A binder has little to grip at this site on the HMA domain-containing protein from Archaeoglobales. Its helices and loops are rich in glycine and other small residues, so the problem is to cover modest nonpolar patches without burying backbone groups that lack a hydrogen-bond partner.

Target sequence: MKVRLELSGLSCGGCIGVVKATLENAGAKVEKITLKEVEIEIEGDVEKYLKAIKEVGYDAKLKGKS

Starting antibody Fv: VH: QVQLQQSGAEVKKPGESLKISCEASGYKPGVRAIGWVRQMPGKGLEWMGIIYVYNMFSRYSPPFQGQVTITADRSITTAYLEWSSLKASDTAMYYCAREEFPKGGLKLQPWGQGTLVTVSS VL: DIQMTQSPDSLAVSLGERATINCESSQTLLDSFSNHEFLAWYQQKPGQPPKLLISWFSKRLSGVPDRFSGSGSGTSFTLTISSLQAEDVAVYYCQQINFLEKTFGQGTRLEIK

Backbone model:
């Protein structure tokens, strides 16, 4: 299942790297990422990934599913 | 607010193992990542690596990959730097620092007081 | 990967005079996503841990005296102390903060002439 998350609190490419690594460590496949948005392929509940992003100091909201 | 307290100075022999600690105190929800920095005697700062304490994800600078292990105990918000076999060239001051997120990049603030590690025979 | 080179290695400046420290990166620190360069400057006084002065190449942190300023772009950056004070004796480090491998410059020792 592909989902799009709106990101906030990211300011540079290093911050993107932190979010990408965090999501991959949680089991997501990261398709596209910017300072404002990430598209991931996941199985199961999106809340796991939202929580993981918050735990490293950023914020995320579910924007859409496809 | 957040303060980082490191374990005391160490005097070791080559070949011995060592694990030093960095404990975060203060407002615990604000500490998410701890990095380690080496400073050899009379030399500059070298970034070694970082651990994200709550999800246990770690990254190393290439020269330190496979040379040290960075771990954490999230129950006491403590990071560790560990050597399986010390060398005389590991003699240095070791600092921990919090990676302060978000508005200005991946900068380091605050810093621990440092742990002096001396490795000699 | 990214090398950070500071110049000079040491610098002696009279009280009240301008001190200038340069930092060069082997790659651009311009982040294509934000269109900003991400570099930090740290001060380390004798016997103390480092202290963050400037995040990004020019934004001074609260509590840092306004005589400290950062400038530059791309691969070339400058820390300027407009009027040197005795308390500014330290080693200064630049650090790239755009990539996960947070590379430091080798440091510049600043002394009173």
């Amino acid at each position: 299942m592909k989902v799009r998350l709106e990101l906030s609190g990211l300011s540079c490419g290093g911050c993107i790297g932190v979010v990408k690594a965090t999501l991959e460590n949680a089991g997501a496949k990261v398709e596209k990422i910017t300072l404002k948005e990430v598209e991931i392929e996941i199985e199961g509940d999106v809340e796991k990934y939202l929580k993981a992003i918050k735990e490293v100091g950023y914020d995320a909201k579910l924007k859409g599913k496809s | 607010q957040v303060q980082l307290q490191q374990s005391g100075a160490e005097v070791k022999k080559p070949g011995e193992s060592l694990k030093i600690s960095c404990e975060a105190s203060g407002y615990k929800p604000g500490v998410r990542a701890i990095g380690w920095v080496r400073q050899m005697p009379g030399k500059g700062l070298e970034w070694m690596g970082i651990i994200y304490v709550y999800n246990m994800f770690s990254r190393y600078s290439p020269p330190f990959q496979g040379q040290v292990t960075i771990t954490a105990d999230r129950s006491i918000t403590t990071a560790y730097l560990e050597w399986s076999s010390l060398k005389a060239s590991d003699t240095a001051m070791y600092y921990c620092a919090r990676e302060e997120f978000p508005k200005g990049g991946l900068k380091l603030q605050p810093w621990g007081q440092g742990t002096l590690v001396t490795v000699s025979s | 990967d990214i090398q950070m080179t500071q110049s000079p290695d040491s610098l002696a400046v009279s009280l009240g005079e301008r001190a200038t420290i340069n930092c060069e990166s082997s790659q651009t620190l311009l982040d294509s996503f934000s269109n900003h360069e991400f570099l930090a400057w740290y001060q380390q006084k004798p016997g103390q841990p480092p202290k963050l002065l400037i995040s990004w190449f020019s934004k001074r942190l609260s509590g840092v005296p306004d005589r400290f300023s950062g400038s530059g772009s791309g691969t070339s950056f400058t820390l300027t102390i407009s009027s040197l004070q005795a308390e500014d004796v330290a080693v200064y480090y630049c650090q790239q903060i755009n990539f996960l491998e947070k590379t430091f410059g080798q440091g510049t020792r600043l002394e009173i002439k």

HC and LC mark the antibody's heavy and light chains, each numbered sequentially rather than by an antibody scheme. The parent is the best design at the time of each round. All structures and changes in binding were computed, not measured.

## Round 1

HC Y54F removed a hydroxyl from CDR-H2, and LC F33P put proline into CDR-L1. The starting design could not be placed reliably on the target, so its contacts were unknown. With both mutations, the modelled complex seemed more loosely bound. Its pose was also uncertain, and neither change could be singled out.

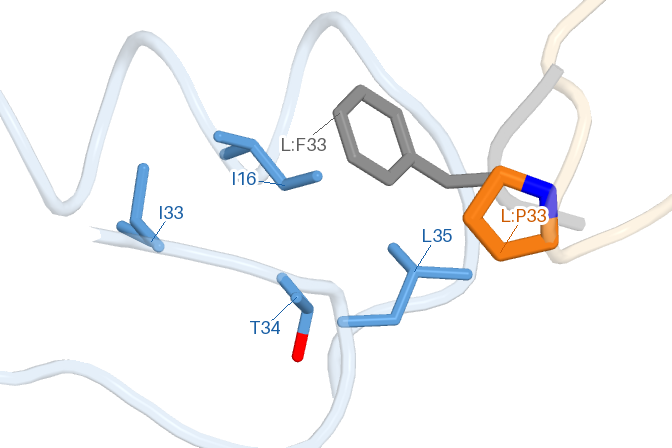
LC F33P, with the old side chain gray, the new one orange, and target I16, I33, T34 and L35 blue. These views use one predicted model apiece and draw its polar contacts as dashes; some don't hold up in repeat predictions, and the text doesn't count them.

## Round 2

HC K103V exchanged a flexible, charged CDR-H3 side chain for a short, branched one. The variant's predicted affinity decreased. No dependable pose emerged to explain why.

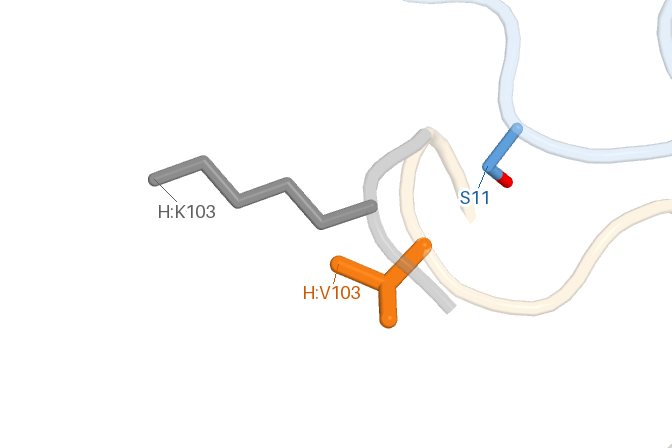
HC K103V with target S11.

## Round 3

HC P102F replaced the neighboring proline with phenylalanine. Carrying it, the computed complex appeared less stable than the parent. Proline restrains a backbone, but with the pose unresolved, a change in loop shape was only a guess.

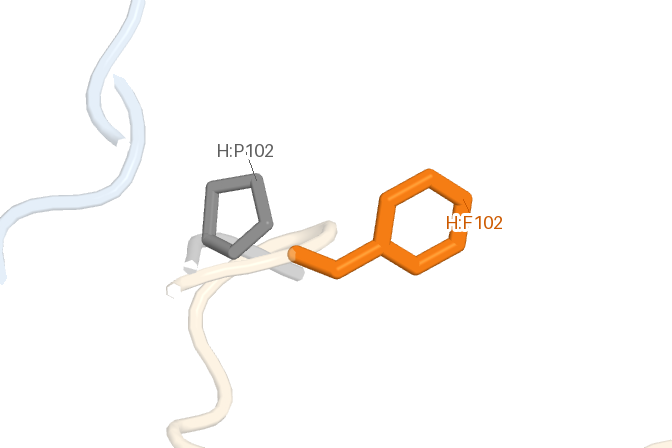
HC P102F, with the parent overlaid on the new pose and no target residue near enough to draw.

## Round 4

HC P102F was paired with HC L106H, which made a CDR-H3 leucine more polar. The pair was predicted to disfavor complex formation. Contacts stayed uncertain, and because P102F had lost alone, the histidine's share was unclear.

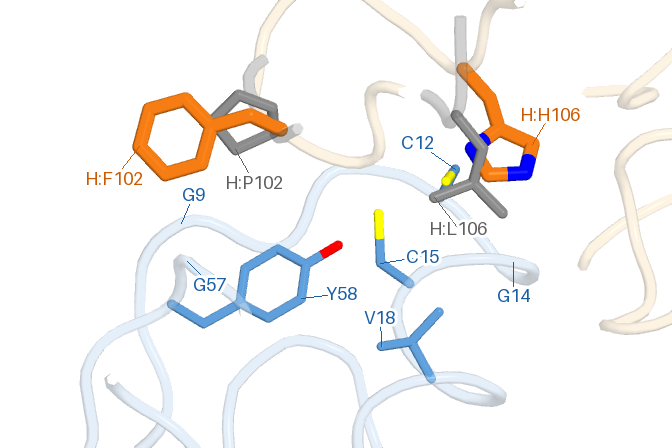
HC P102F and L106H with target G9, C12, G14, C15, V18, G57 and Y58.

## Round 5

LC F99S traded an aromatic ring in CDR-L3 for a small hydroxyl side chain. With serine there, the modelled complex seemed about as tightly bound, and the parent was retained. The ring may have contributed little, though no reliable pose confirmed this.

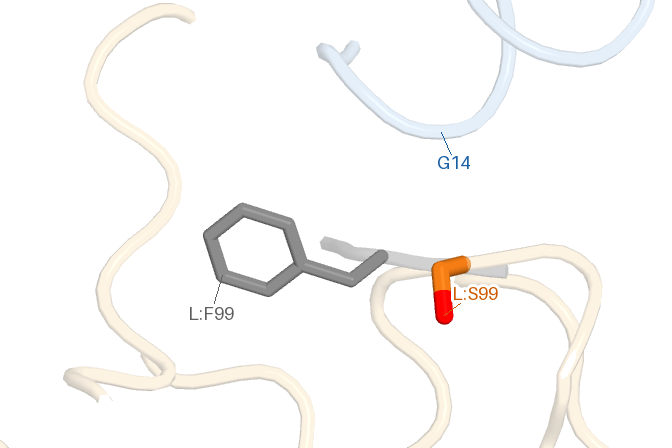
LC F99S with target G14.

## Round 6

HC F57I kept a CDR-H2 position hydrophobic but replaced its flat ring with a branched chain. Predicted affinity fell. Shape may have mattered beyond greasiness, although the contacts could not be assigned.

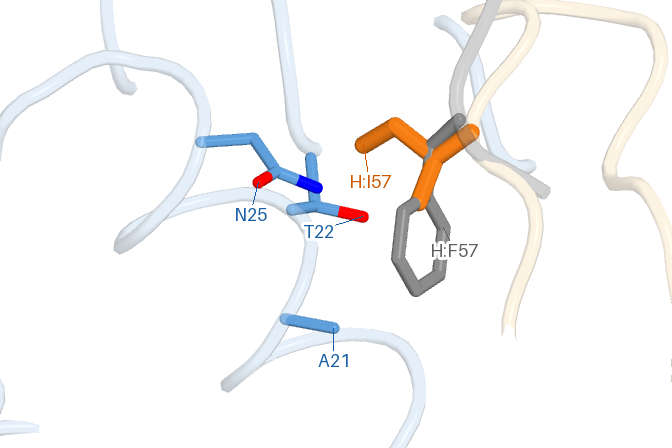
HC F57I with target A21, T22 and N25.

## Round 7

LC D31F swapped a CDR-L1 carboxylate for a bulky ring. The resulting complex was computed to be less stable than the parent. Losing a hydrogen-bond acceptor was one possible cause, untestable without a trustworthy pose.

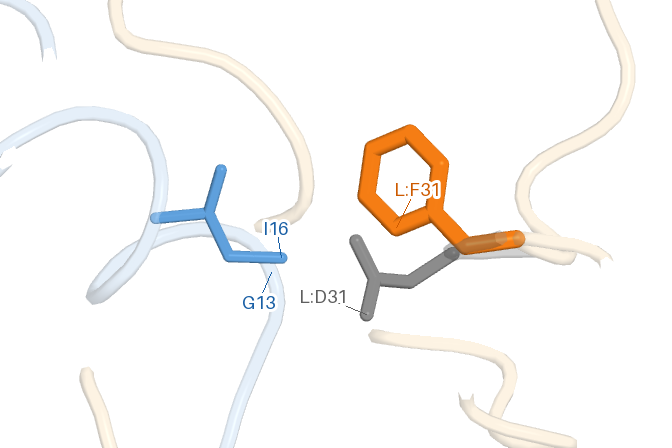
LC D31F with target G13 and I16, the parent overlaid on the new pose.

## Round 8

HC G104P constrained a flexible point in CDR-H3, while LC L100Y enlarged a CDR-L3 side chain. Together they were expected to disfavor complex formation. The geometry remained doubtful, and their effects could not be separated.

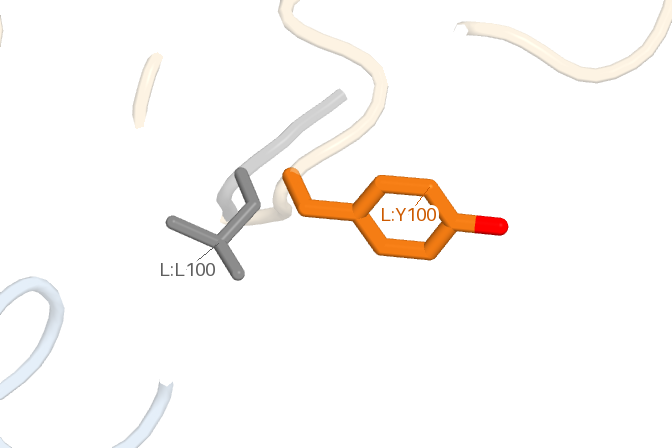
LC L100Y, with the parent overlaid on the new pose and no target residue within drawing range.

## Round 9

LC F33N replaced a CDR-L1 ring with a small amide. The modelled complex seemed more loosely bound. As with proline here, lost aromatic surface was a plausible cause, but no firm contacts supported it.

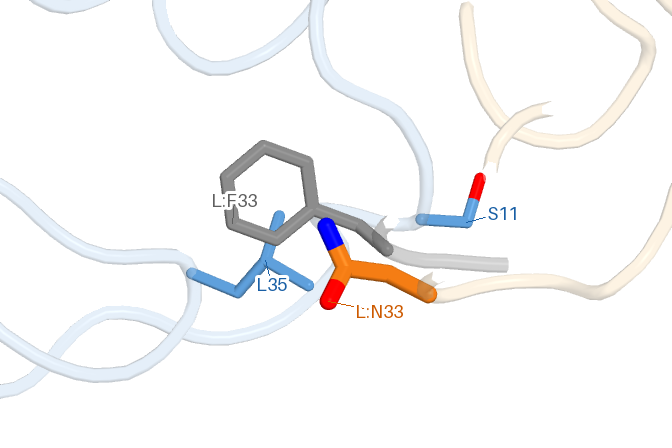
LC F33N with target S11 and L35, the parent superposed on the new pose.

## Round 10

HC R32W exchanged a CDR-H1 arginine for a broad, neutral indole. The variant's computed affinity decreased. Its placement was too uncertain to distinguish lost charge from added bulk.

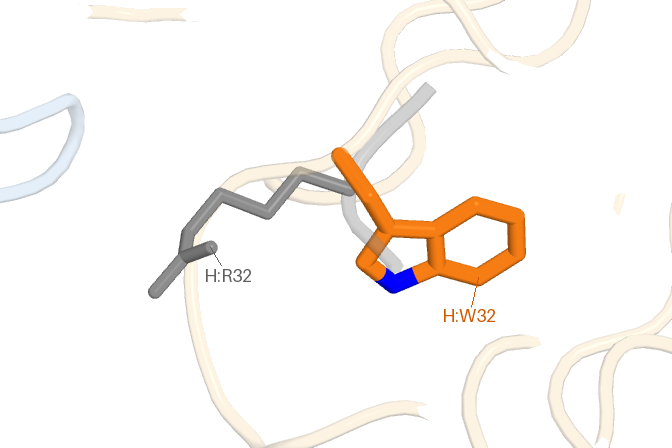
HC R32W, with the parent superposed on the new pose and no target residue close enough to show.

## Round 11

HC Y54M and LC F33S removed rings from CDR-H2 and CDR-L1. Carrying both, the predicted complex appeared less stable than the parent and had no settled pose. Every replacement of LC F33 had now lost, suggesting a preference for the ring, although only asparagine was tested alone.

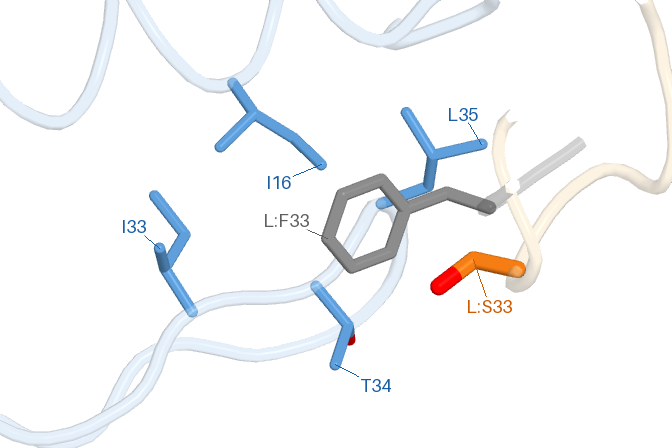
LC F33S with target I16, I33, T34 and L35.

## Round 12

HC F101H and P102R put an imidazole and an arginine side by side in CDR-H3, replacing nonpolar residues whose contacts were unknown. The pair was predicted to favor complex formation strongly, and this variant became the parent.

The interface could now be read. HC H101 hydrogen-bonded to the backbone of target V56 and lay against target V56 and Y58, whereas HC R102 only grazed target G9 and G57. Histidine plausibly suited this spot because it keeps a flat ring while adding a partner for exposed backbone. Removing proline may also have reshaped the loop, though that had not sufficed with phenylalanine. Neither mutation could be credited alone.

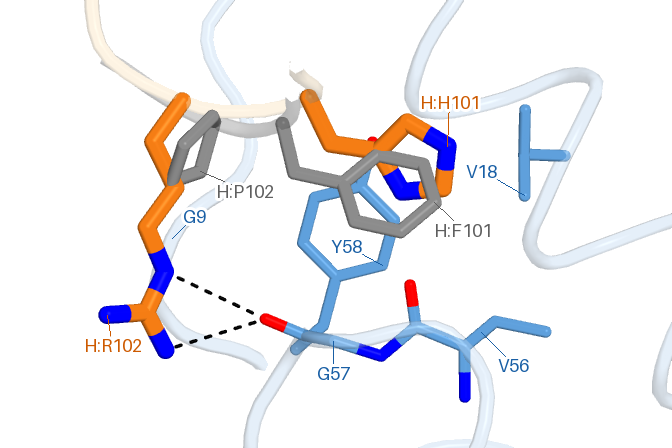
HC F101H and P102R with target G9, V18, V56, G57 and Y58.

## Round 13

LC S34N enlarged a CDR-L1 serine that lightly brushed target S11, C12 and L35. With asparagine, the modelled complex seemed far more loosely bound. The new residue hydrogen-bonded to the backbone of target S11, so its contacts did not explain the loss. Perhaps there was too little room for an amide beside this loop.

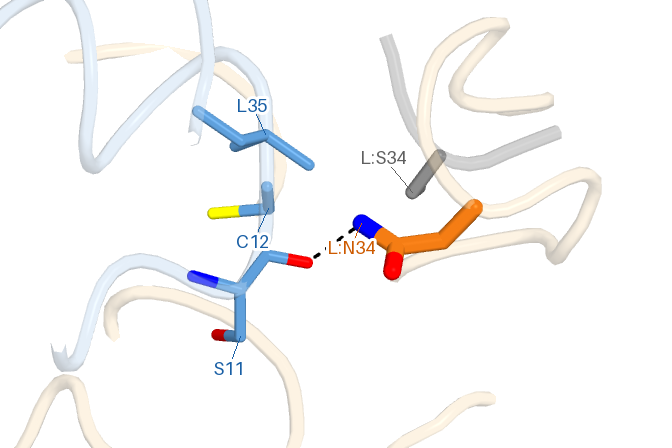
LC S34N with target S11, C12 and L35.

## Round 14

LC S34D placed a negative charge at the same position, on the fringe of target S11, C12 and L35. Predicted affinity dropped sharply, and the pose was no longer reliable. Since neutral asparagine had also lost, size seemed a better common explanation than charge.

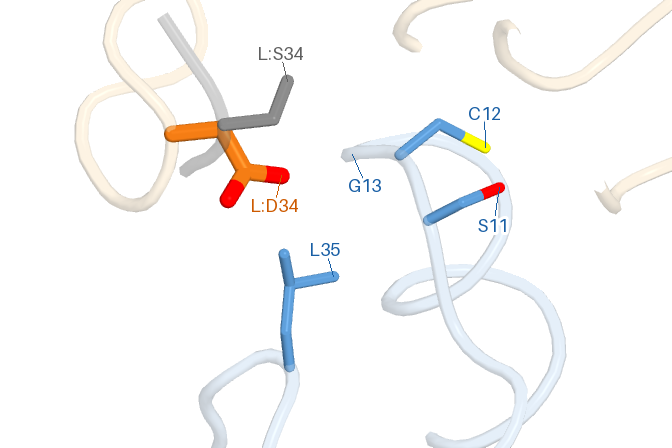
LC S34D with target S11, C12, G13 and L35.

## Round 15

HC G104D and L106D added carboxylates to CDR-H3. The glycine had just reached target S11, while the leucine had rested on target G14, C15 and V18. Carrying both, the computed complex appeared far less stable than the parent. No clear pose survived. Burying charge against a nonpolar helix would be costly, but losing glycine's flexibility could also have contributed.

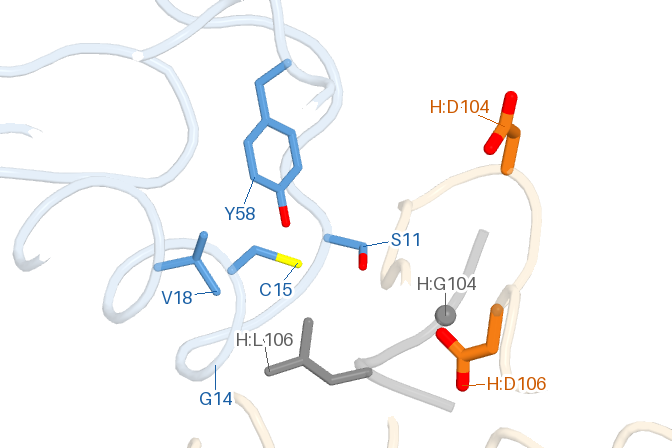
HC G104D and L106D, overlaid on the earlier pose, with target S11, G14, C15, V18 and Y58.

## Round 16

HC N55R lengthened a CDR-H2 residue that hydrogen-bonded to the backbone of target A52 and leaned on target E55. The mutation was predicted to favor complex formation and was carried forward.

Arginine formed a salt bridge with target E55, hydrogen-bonded to target N25 and packed against target A52 and V56. Its reach and positive charge probably allowed it to engage both helices. HC H101 also shifted its backbone hydrogen bond from target V56 to G57 and packed against that glycine, so the gain may not have been purely local.

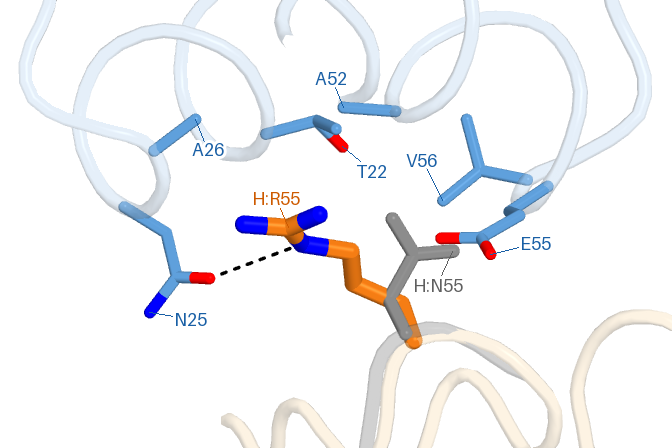
HC N55R with target T22, N25, A26, A52, E55 and V56.

## Round 17

HC L106F enlarged the CDR-H3 leucine, which in this parent contacted target G14. With phenylalanine, the modelled complex seemed much more loosely bound.

The ring covered target G14, C15 and V18, and HC R102 gained a hydrogen bond to the backbone of target G57. However, HC H101 lost both its hydrogen bond and its packing with that glycine, and HC R59 lost contact with target A21. The extra bulk likely bought local contact at the expense of the wider fit.

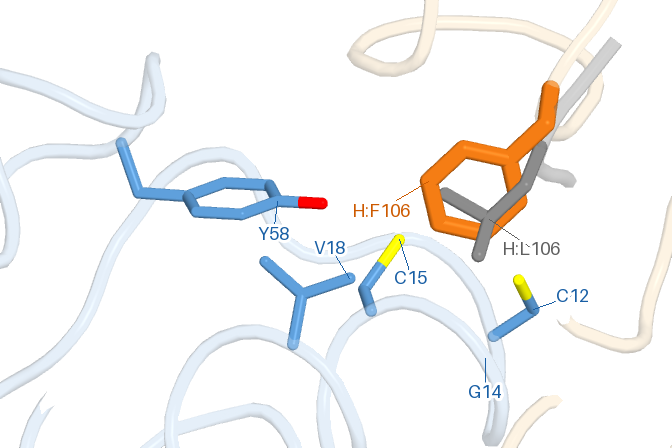
HC L106F with target C12, G14, C15, V18 and Y58.

## The resulting design

The best design came from round 16 and carried HC N55R, F101H and P102R. It was predicted to bind far better than the start, with moderate confidence in the interface.

Final sequence: VH: QVQLQQSGAEVKKPGESLKISCEASGYKPGVRAIGWVRQMPGKGLEWMGIIYVYRMFSRYSPPFQGQVTITADRSITTAYLEWSSLKASDTAMYYCAREEHRKGGLKLQPWGQGTLVTVSS VL: DIQMTQSPDSLAVSLGERATINCESSQTLLDSFSNHEFLAWYQQKPGQPPKLLISWFSKRLSGVPDRFSGSGSGTSFTLTISSLQAEDVAVYYCQQINFLEKTFGQGTRLEIK

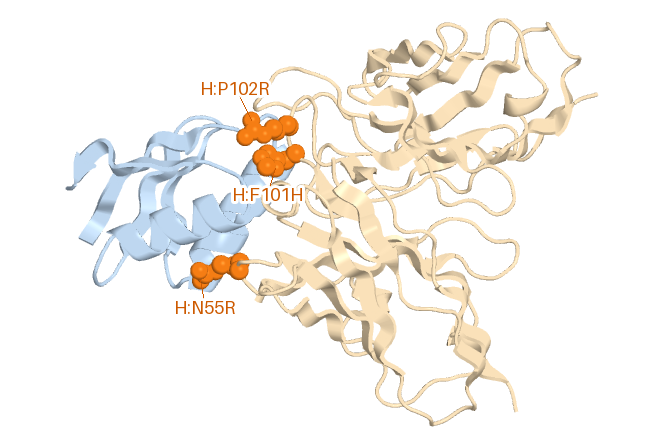
The whole final complex, with the target pale blue, the binder pale orange and the mutated side chains as orange spheres.

## What this target wants

The predictions favored a long, positive side chain at HC 55, reaching target E55 and N25, and a hydrogen-bonding ring at HC 101 beside target G57 and Y58, tested only together with arginine at HC 102. Around these, aromatic HC Y52, Y54 and F57 covered the target's helices, while HC R32 lay on target V56 and G57, and HC R59 on target A21.

Backbone recognition anchored the other end: HC G105 used its main chain to bond with target S11, LC D31 bonded to the backbone of target G13, and LC N98 paired backbone to backbone with target G14. Packing came from LC F33 on target G13, I16 and L35, LC F38 on target C12, and LC L100 on target G17 and V18.

The predictions also favored keeping rings at HC 57 and LC 33, arginine at HC 32, aspartate at LC 31, a small serine at LC 34 and a medium-sized hydrophobe at HC 106. They argued against enlarging those last two positions, even for an extra contact, and more tentatively against acidic residues at HC 104 and 106.